Engineer: Which surface of the target, a phosphoglycolate phosphatase from Bacillaceae, does this nanobody cover?

Target: MVKKQEFPIVFDLDGTLFDCKELTNQTFPLVIDRLSEKYGEQLEIKRFEQYEHFLGTVTEDIFAEILPGAGREIVNEAEQLLIEVEEELIPKAGKLFRGVEETLQTLRSQGFPLFIASNGSKEYVDFVLQDFEIHGFFEGVFSAGGQGTKTKSDLVAALMKNHGYTERGIMVGDRHSDMEAGTNSGLMTVGCTYGFGDEKEIGDADVKISAISELLDVVREIEEK

Starting nanobody: QVQLQESGGGLVQPGGSLRLSCAASGFPIGLGTMSWVRQAPGEGREWVSSILGSRAHIYYADSVKGRFTIARDNVKNTLYLLMDSLKSDDTAVYYCARIFFNDIDGSWGQGTQVTVSS

Analyst: A mostly helical surface, rich in acids such as Glu84, Glu87 and Asp126, plus a strand carrying Val141 and Phe142. Residues are numbered sequentially along each chain, without an antibody scheme. The structures and binding outcomes here are all computational predictions, not experimental measurements.

Engineer: Call the best design so far the template. What do the nanobody changes L31Q and T33Y do?

Analyst: The mutant ranks far lower. In the template's CDR1, Leu31 rests against target Gln80, Ile83 and Glu84, and Thr33 hydrogen-bonds to target Asp126. Glutamine may weaken the packing and tyrosine may be too bulky, but the mutant has no reliable pose to check.

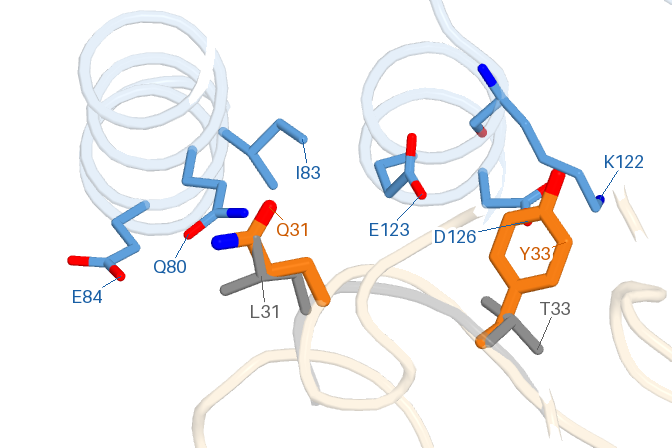
L31Q and T33Y overlaid on the template's pose near target Gln80, Ile83, Glu84 and Asp126, with old side chains gray, new ones orange and target residues blue. The close-ups each come from a single predicted structure, whose polar contacts are dashed; the discussion ignores those that don't recur across predictions.

Engineer: What about H57R with F101Y?

Analyst: Predicted affinity is higher, so this becomes the template. Neither old residue has a stable contact. Arg57 in CDR2 now forms a salt bridge with target Asp131, while Tyr101 in CDR3 only grazes target His135. The charge pair is the likelier cause, though neither change is tried alone.

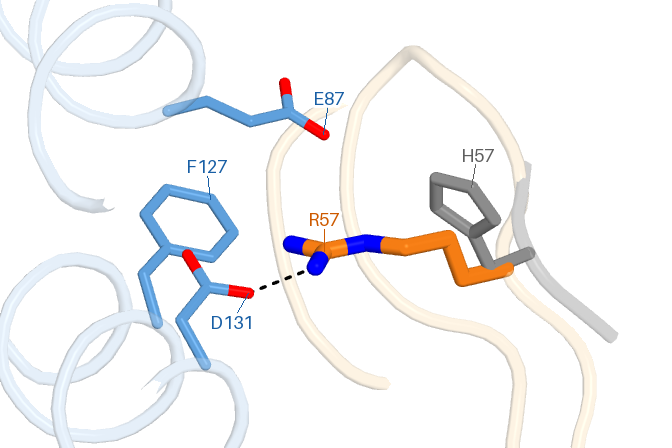
H57R with target Glu87, Phe127 and Asp131.

Engineer: And F100Y with I104G?

Analyst: That ranks far lower. In the template's CDR3, Phe100 lies against target Gln130 and His135, and Ile104 against target His163. The mutant cannot be placed with confidence. Glycine removes a packing side chain and may also loosen the loop.

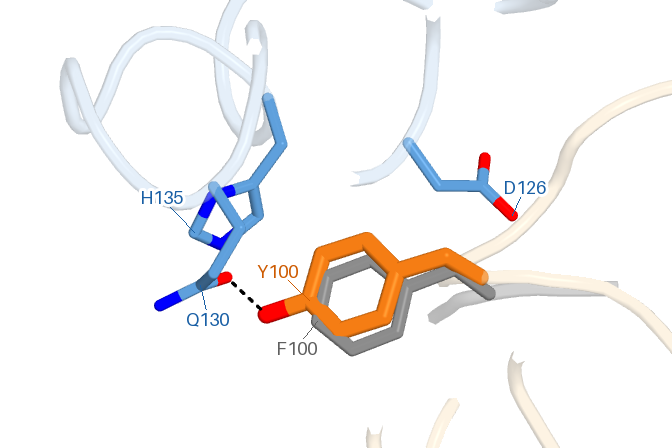
F100Y with target Asp126, Gln130 and His135.

Engineer: How do T33N and R55S fare?

Analyst: Predicted affinity is much lower. The template hydrogen-bonds to target Asp126 through Thr33, and to target Glu87 through the backbone of Arg55 in CDR2. The mutant's pose is uncertain, but asparagine may fit poorly, and serine removes a positive charge near target acids.

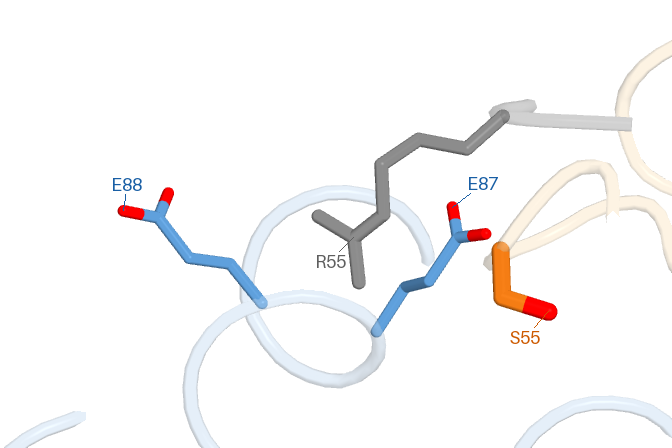
R55S overlaid on the template's pose, with target Glu87 and Glu88.

Engineer: Suppose F100Y comes with D105S.

Analyst: It ranks lower. Tyr100 keeps the packing on target Gln130 and His135 and adds hydrogen bonds to both. In CDR3, Ser105 stays against target Phe142 but trades Asp105's hydrogen bond to target His163 for bonds to target Val141 and Gln147. The new bonds may not repay that loss, or the cost of taking a tyrosine hydroxyl out of water.

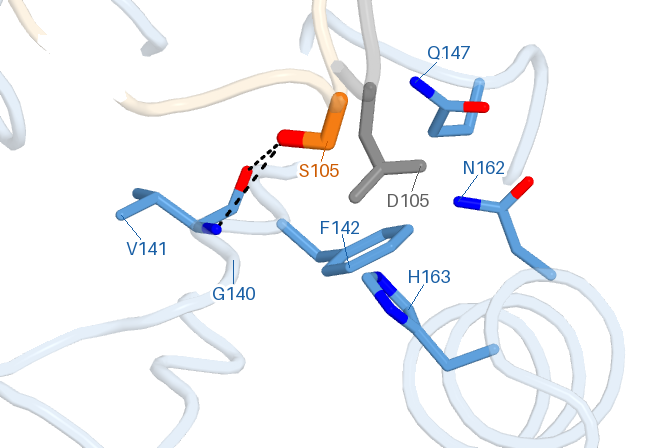
D105S with target Val141, Phe142, Gln147 and His163.

Engineer: What happens with L31R and D105Y?

Analyst: Predicted affinity is lower. Arg31 gains a hydrogen bond to target Gln80 and a salt bridge with target Glu84, where leucine simply packs. Tyr105 still meets target Phe142 but lacks the bond to His163. Losing that bond, or leucine's nonpolar fit, may outweigh the gains.

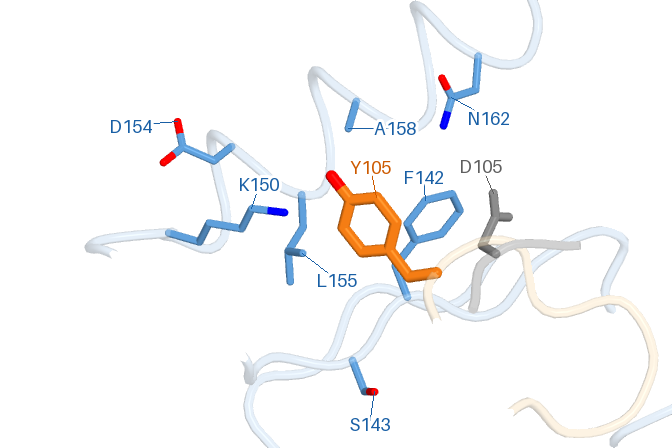
D105Y with target Phe142, Leu155 and Asn162.

Engineer: And R55V with Y101L?

Analyst: This mutant ranks higher and becomes the template. Val55 loses the backbone hydrogen bond to target Glu87 and hardly reaches it. Leu101, however, settles against target His135, which tyrosine only brushes. The binder's Asp103 also gains a hydrogen bond to His135, though it comes near the like charge of target Asp126. A better seated CDR3 plausibly outweighs the costs.

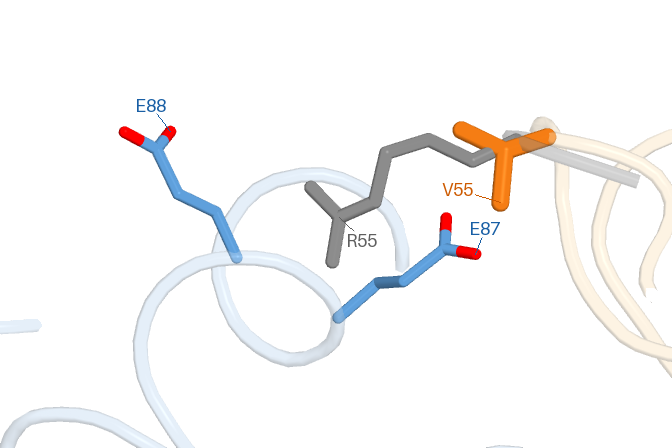
R55V with target Glu87 and Glu88.

Engineer: What do G30R and V55R do?

Analyst: Predicted affinity is far higher, and both changes pass into the template. Gly30 in CDR1 has no lasting contact, whereas Arg30 hydrogen-bonds to target Gln80 and forms a salt bridge with target Glu84. Arg55 regains its backbone bond to target Glu87 and packs there, and the binder's Arg57 adds a salt bridge to the same glutamate. Positive charge appears to suit this acidic helix, though the credit cannot be divided.

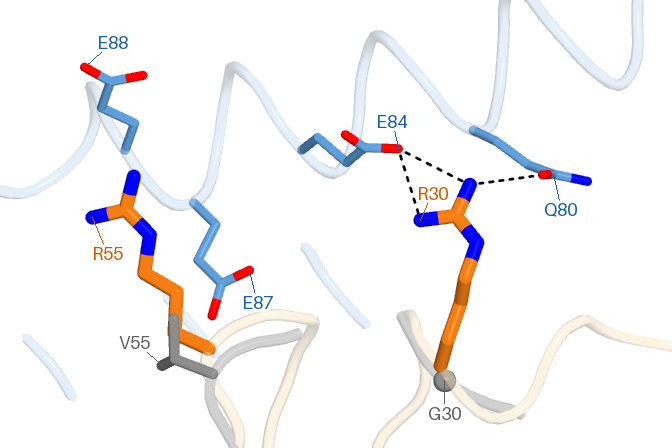
V55R and G30R with target Gln80, Glu84, Glu87 and Glu88.

Engineer: How about P28S with T33H?

Analyst: It ranks far lower. Ser28 in CDR1 loses proline's packing on target Gln80, and His33 touches target Asp126 without threonine's hydrogen bond. The binder's Arg30 also loses its bond to Gln80, and its Arg98 stops packing on target Lys122. A new salt bridge from binder Asp103 to Lys122 apparently cannot compensate.

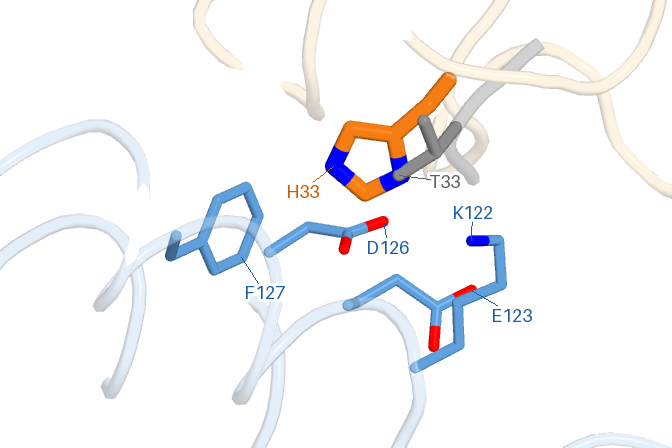
T33H with target Lys122, Glu123, Asp126 and Phe127.

Engineer: And L31Y with T33I?

Analyst: Predicted affinity is much lower, and no dependable pose emerges. Tyrosine may be too large for Leu31's place against target Gln80, Ile83 and Glu84. Isoleucine is branched like threonine but has no hydroxyl to offer target Asp126.

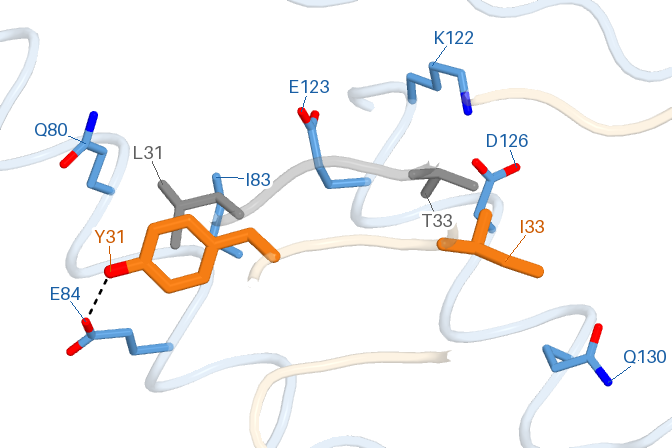
L31Y and T33I with target Gln80, Ile83, Glu84 and Asp126.

Engineer: What comes of S54R and I99Q?

Analyst: The pair ranks far lower. Arg54 in CDR2 keeps the backbone bond to target Glu87 and gains a salt bridge with target Glu84, but serine's side-chain bond to Glu87 is gone. Gln99 in CDR3 packs on target Lys122, which isoleucine scarcely meets. Elsewhere, the binder loses Arg30's bond to Gln80, Arg55's packing on Glu87 and Asp105's bond to His163, suggesting that the longer side chains shift the interface.

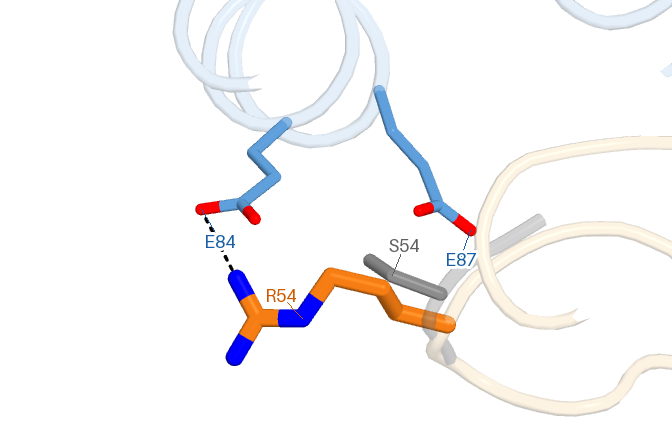
S54R with target Glu84 and Glu87.

Engineer: What about R30Y with D105N?

Analyst: Predicted affinity is far lower. Tyr30 only skims target Glu84, giving up arginine's salt bridge there and its bond to target Gln80. Asn105 remains on target Phe142 without bonding to His163. Either lost charge could matter.

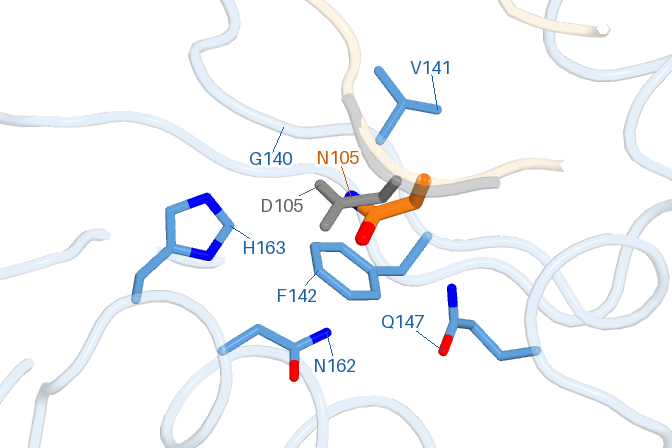
D105N with target Val141, Phe142 and His163.

Engineer: And if D105N comes with L101H?

Analyst: That also ranks far lower. His101 fails to hold leucine's contact with target His135, Asn105 again lacks the bond to target His163, and the binder's Phe100 comes away from target Asp126. CDR3 seems to lose its grip at several points.

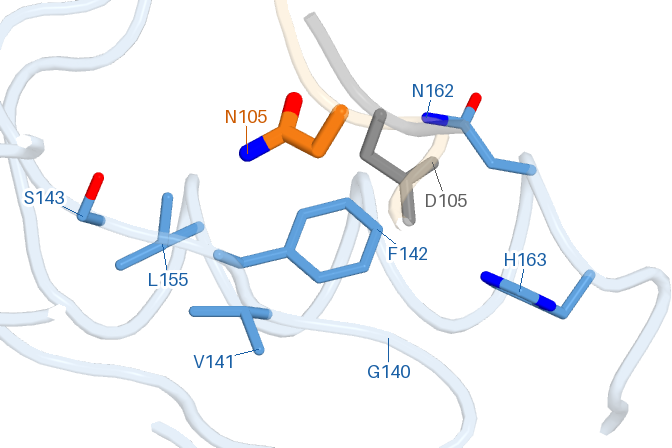
D105N with target Phe142, Leu155 and His163.

Engineer: How do L31W and R57K compare with the template?

Analyst: Predicted affinity is much lower. Without a trustworthy pose, the reasons are conjecture. Tryptophan may crowd Leu31's site beside target Ile83, and lysine, despite its charge, may not span target Glu87 and Asp131 as arginine's broad guanidinium group does.

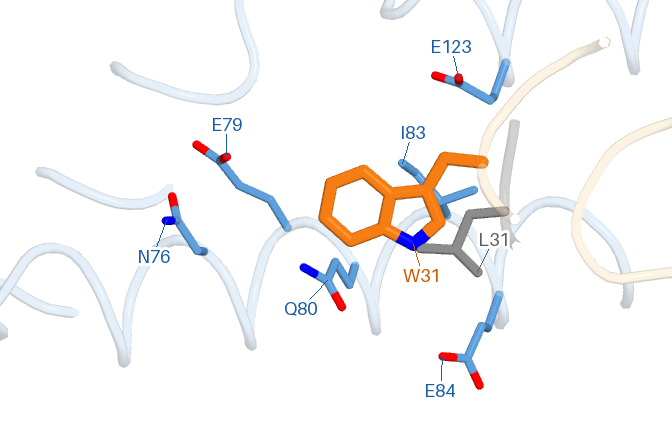
L31W overlaid on the template's pose, with target Gln80, Ile83 and Glu84.

Engineer: And P28D with D103N?

Analyst: The mutant ranks far lower, and its placement is unresolved. Aspartate replaces the proline resting on target Gln80 and brings negative charge toward an acidic helix. Asparagine should ease Asp103's repulsion from target Asp126, but might disturb its bond to target His135 and its packing there and on Val141.

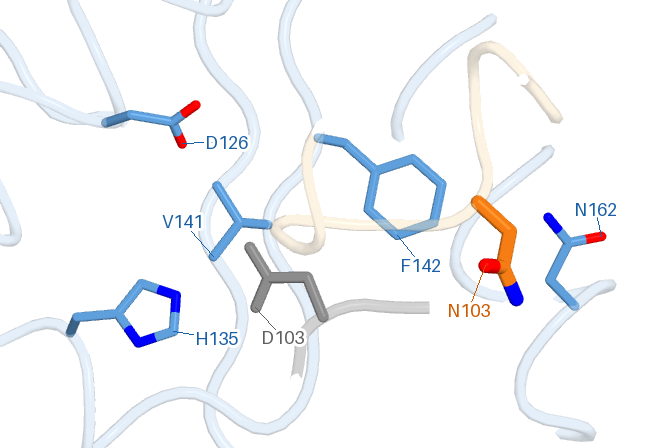
D103N overlaid on the template's pose, with target Asp126, His135 and Val141.

Engineer: Which design ranks highest overall?

Analyst: The template carrying G30R, H57R and F101L relative to the start, with Arg55 restored. Its predicted affinity is far higher than the starting nanobody's, and its interface is modeled with confidence.

Sequence: QVQLQESGGGLVQPGGSLRLSCAASGFPIRLGTMSWVRQAPGEGREWVSSILGSRARIYYADSVKGRFTIARDNVKNTLYLLMDSLKSDDTAVYYCARIFLNDIDGSWGQGTQVTVSS

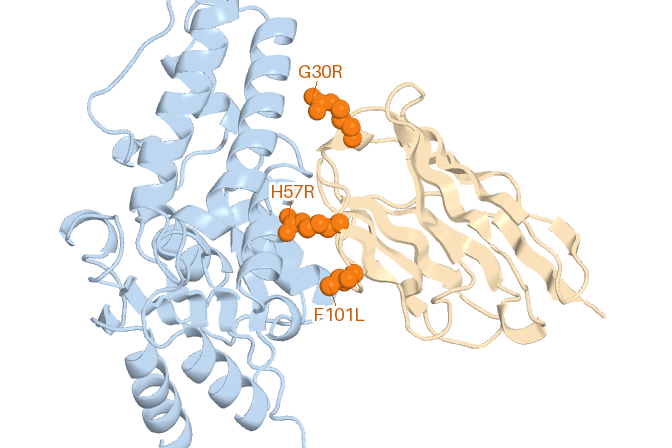
The final complex, with the target pale blue, the binder pale orange and side chains that differ from the start as orange spheres.

Engineer: So what does this target want from a binder?

Analyst: The changes come in pairs, so preferences at single positions are inferences. The predictions favor arginines facing the target's acids: Arg30 at Glu84, Arg57 between Glu87 and Asp131, and perhaps Arg55 at Glu87. They favor compact nonpolar packing, with Pro28 and Leu31 around target Gln80 and Leu101 on target His135, supported by Phe100 and Ile104. They also favor short hydrogen-bonding side chains: Thr33, Ser54 and Asp105 for target Asp126, Glu87 and His163, respectively. The binder's Leu52, Tyr59 and Arg98 make contacts too, but are never varied.

The predictions argue against bulky or polar replacements for Leu31, against replacing Thr33, and against giving up the bond to His163. A new salt bridge does not appear to pay when it costs existing packing or hydrogen bonds.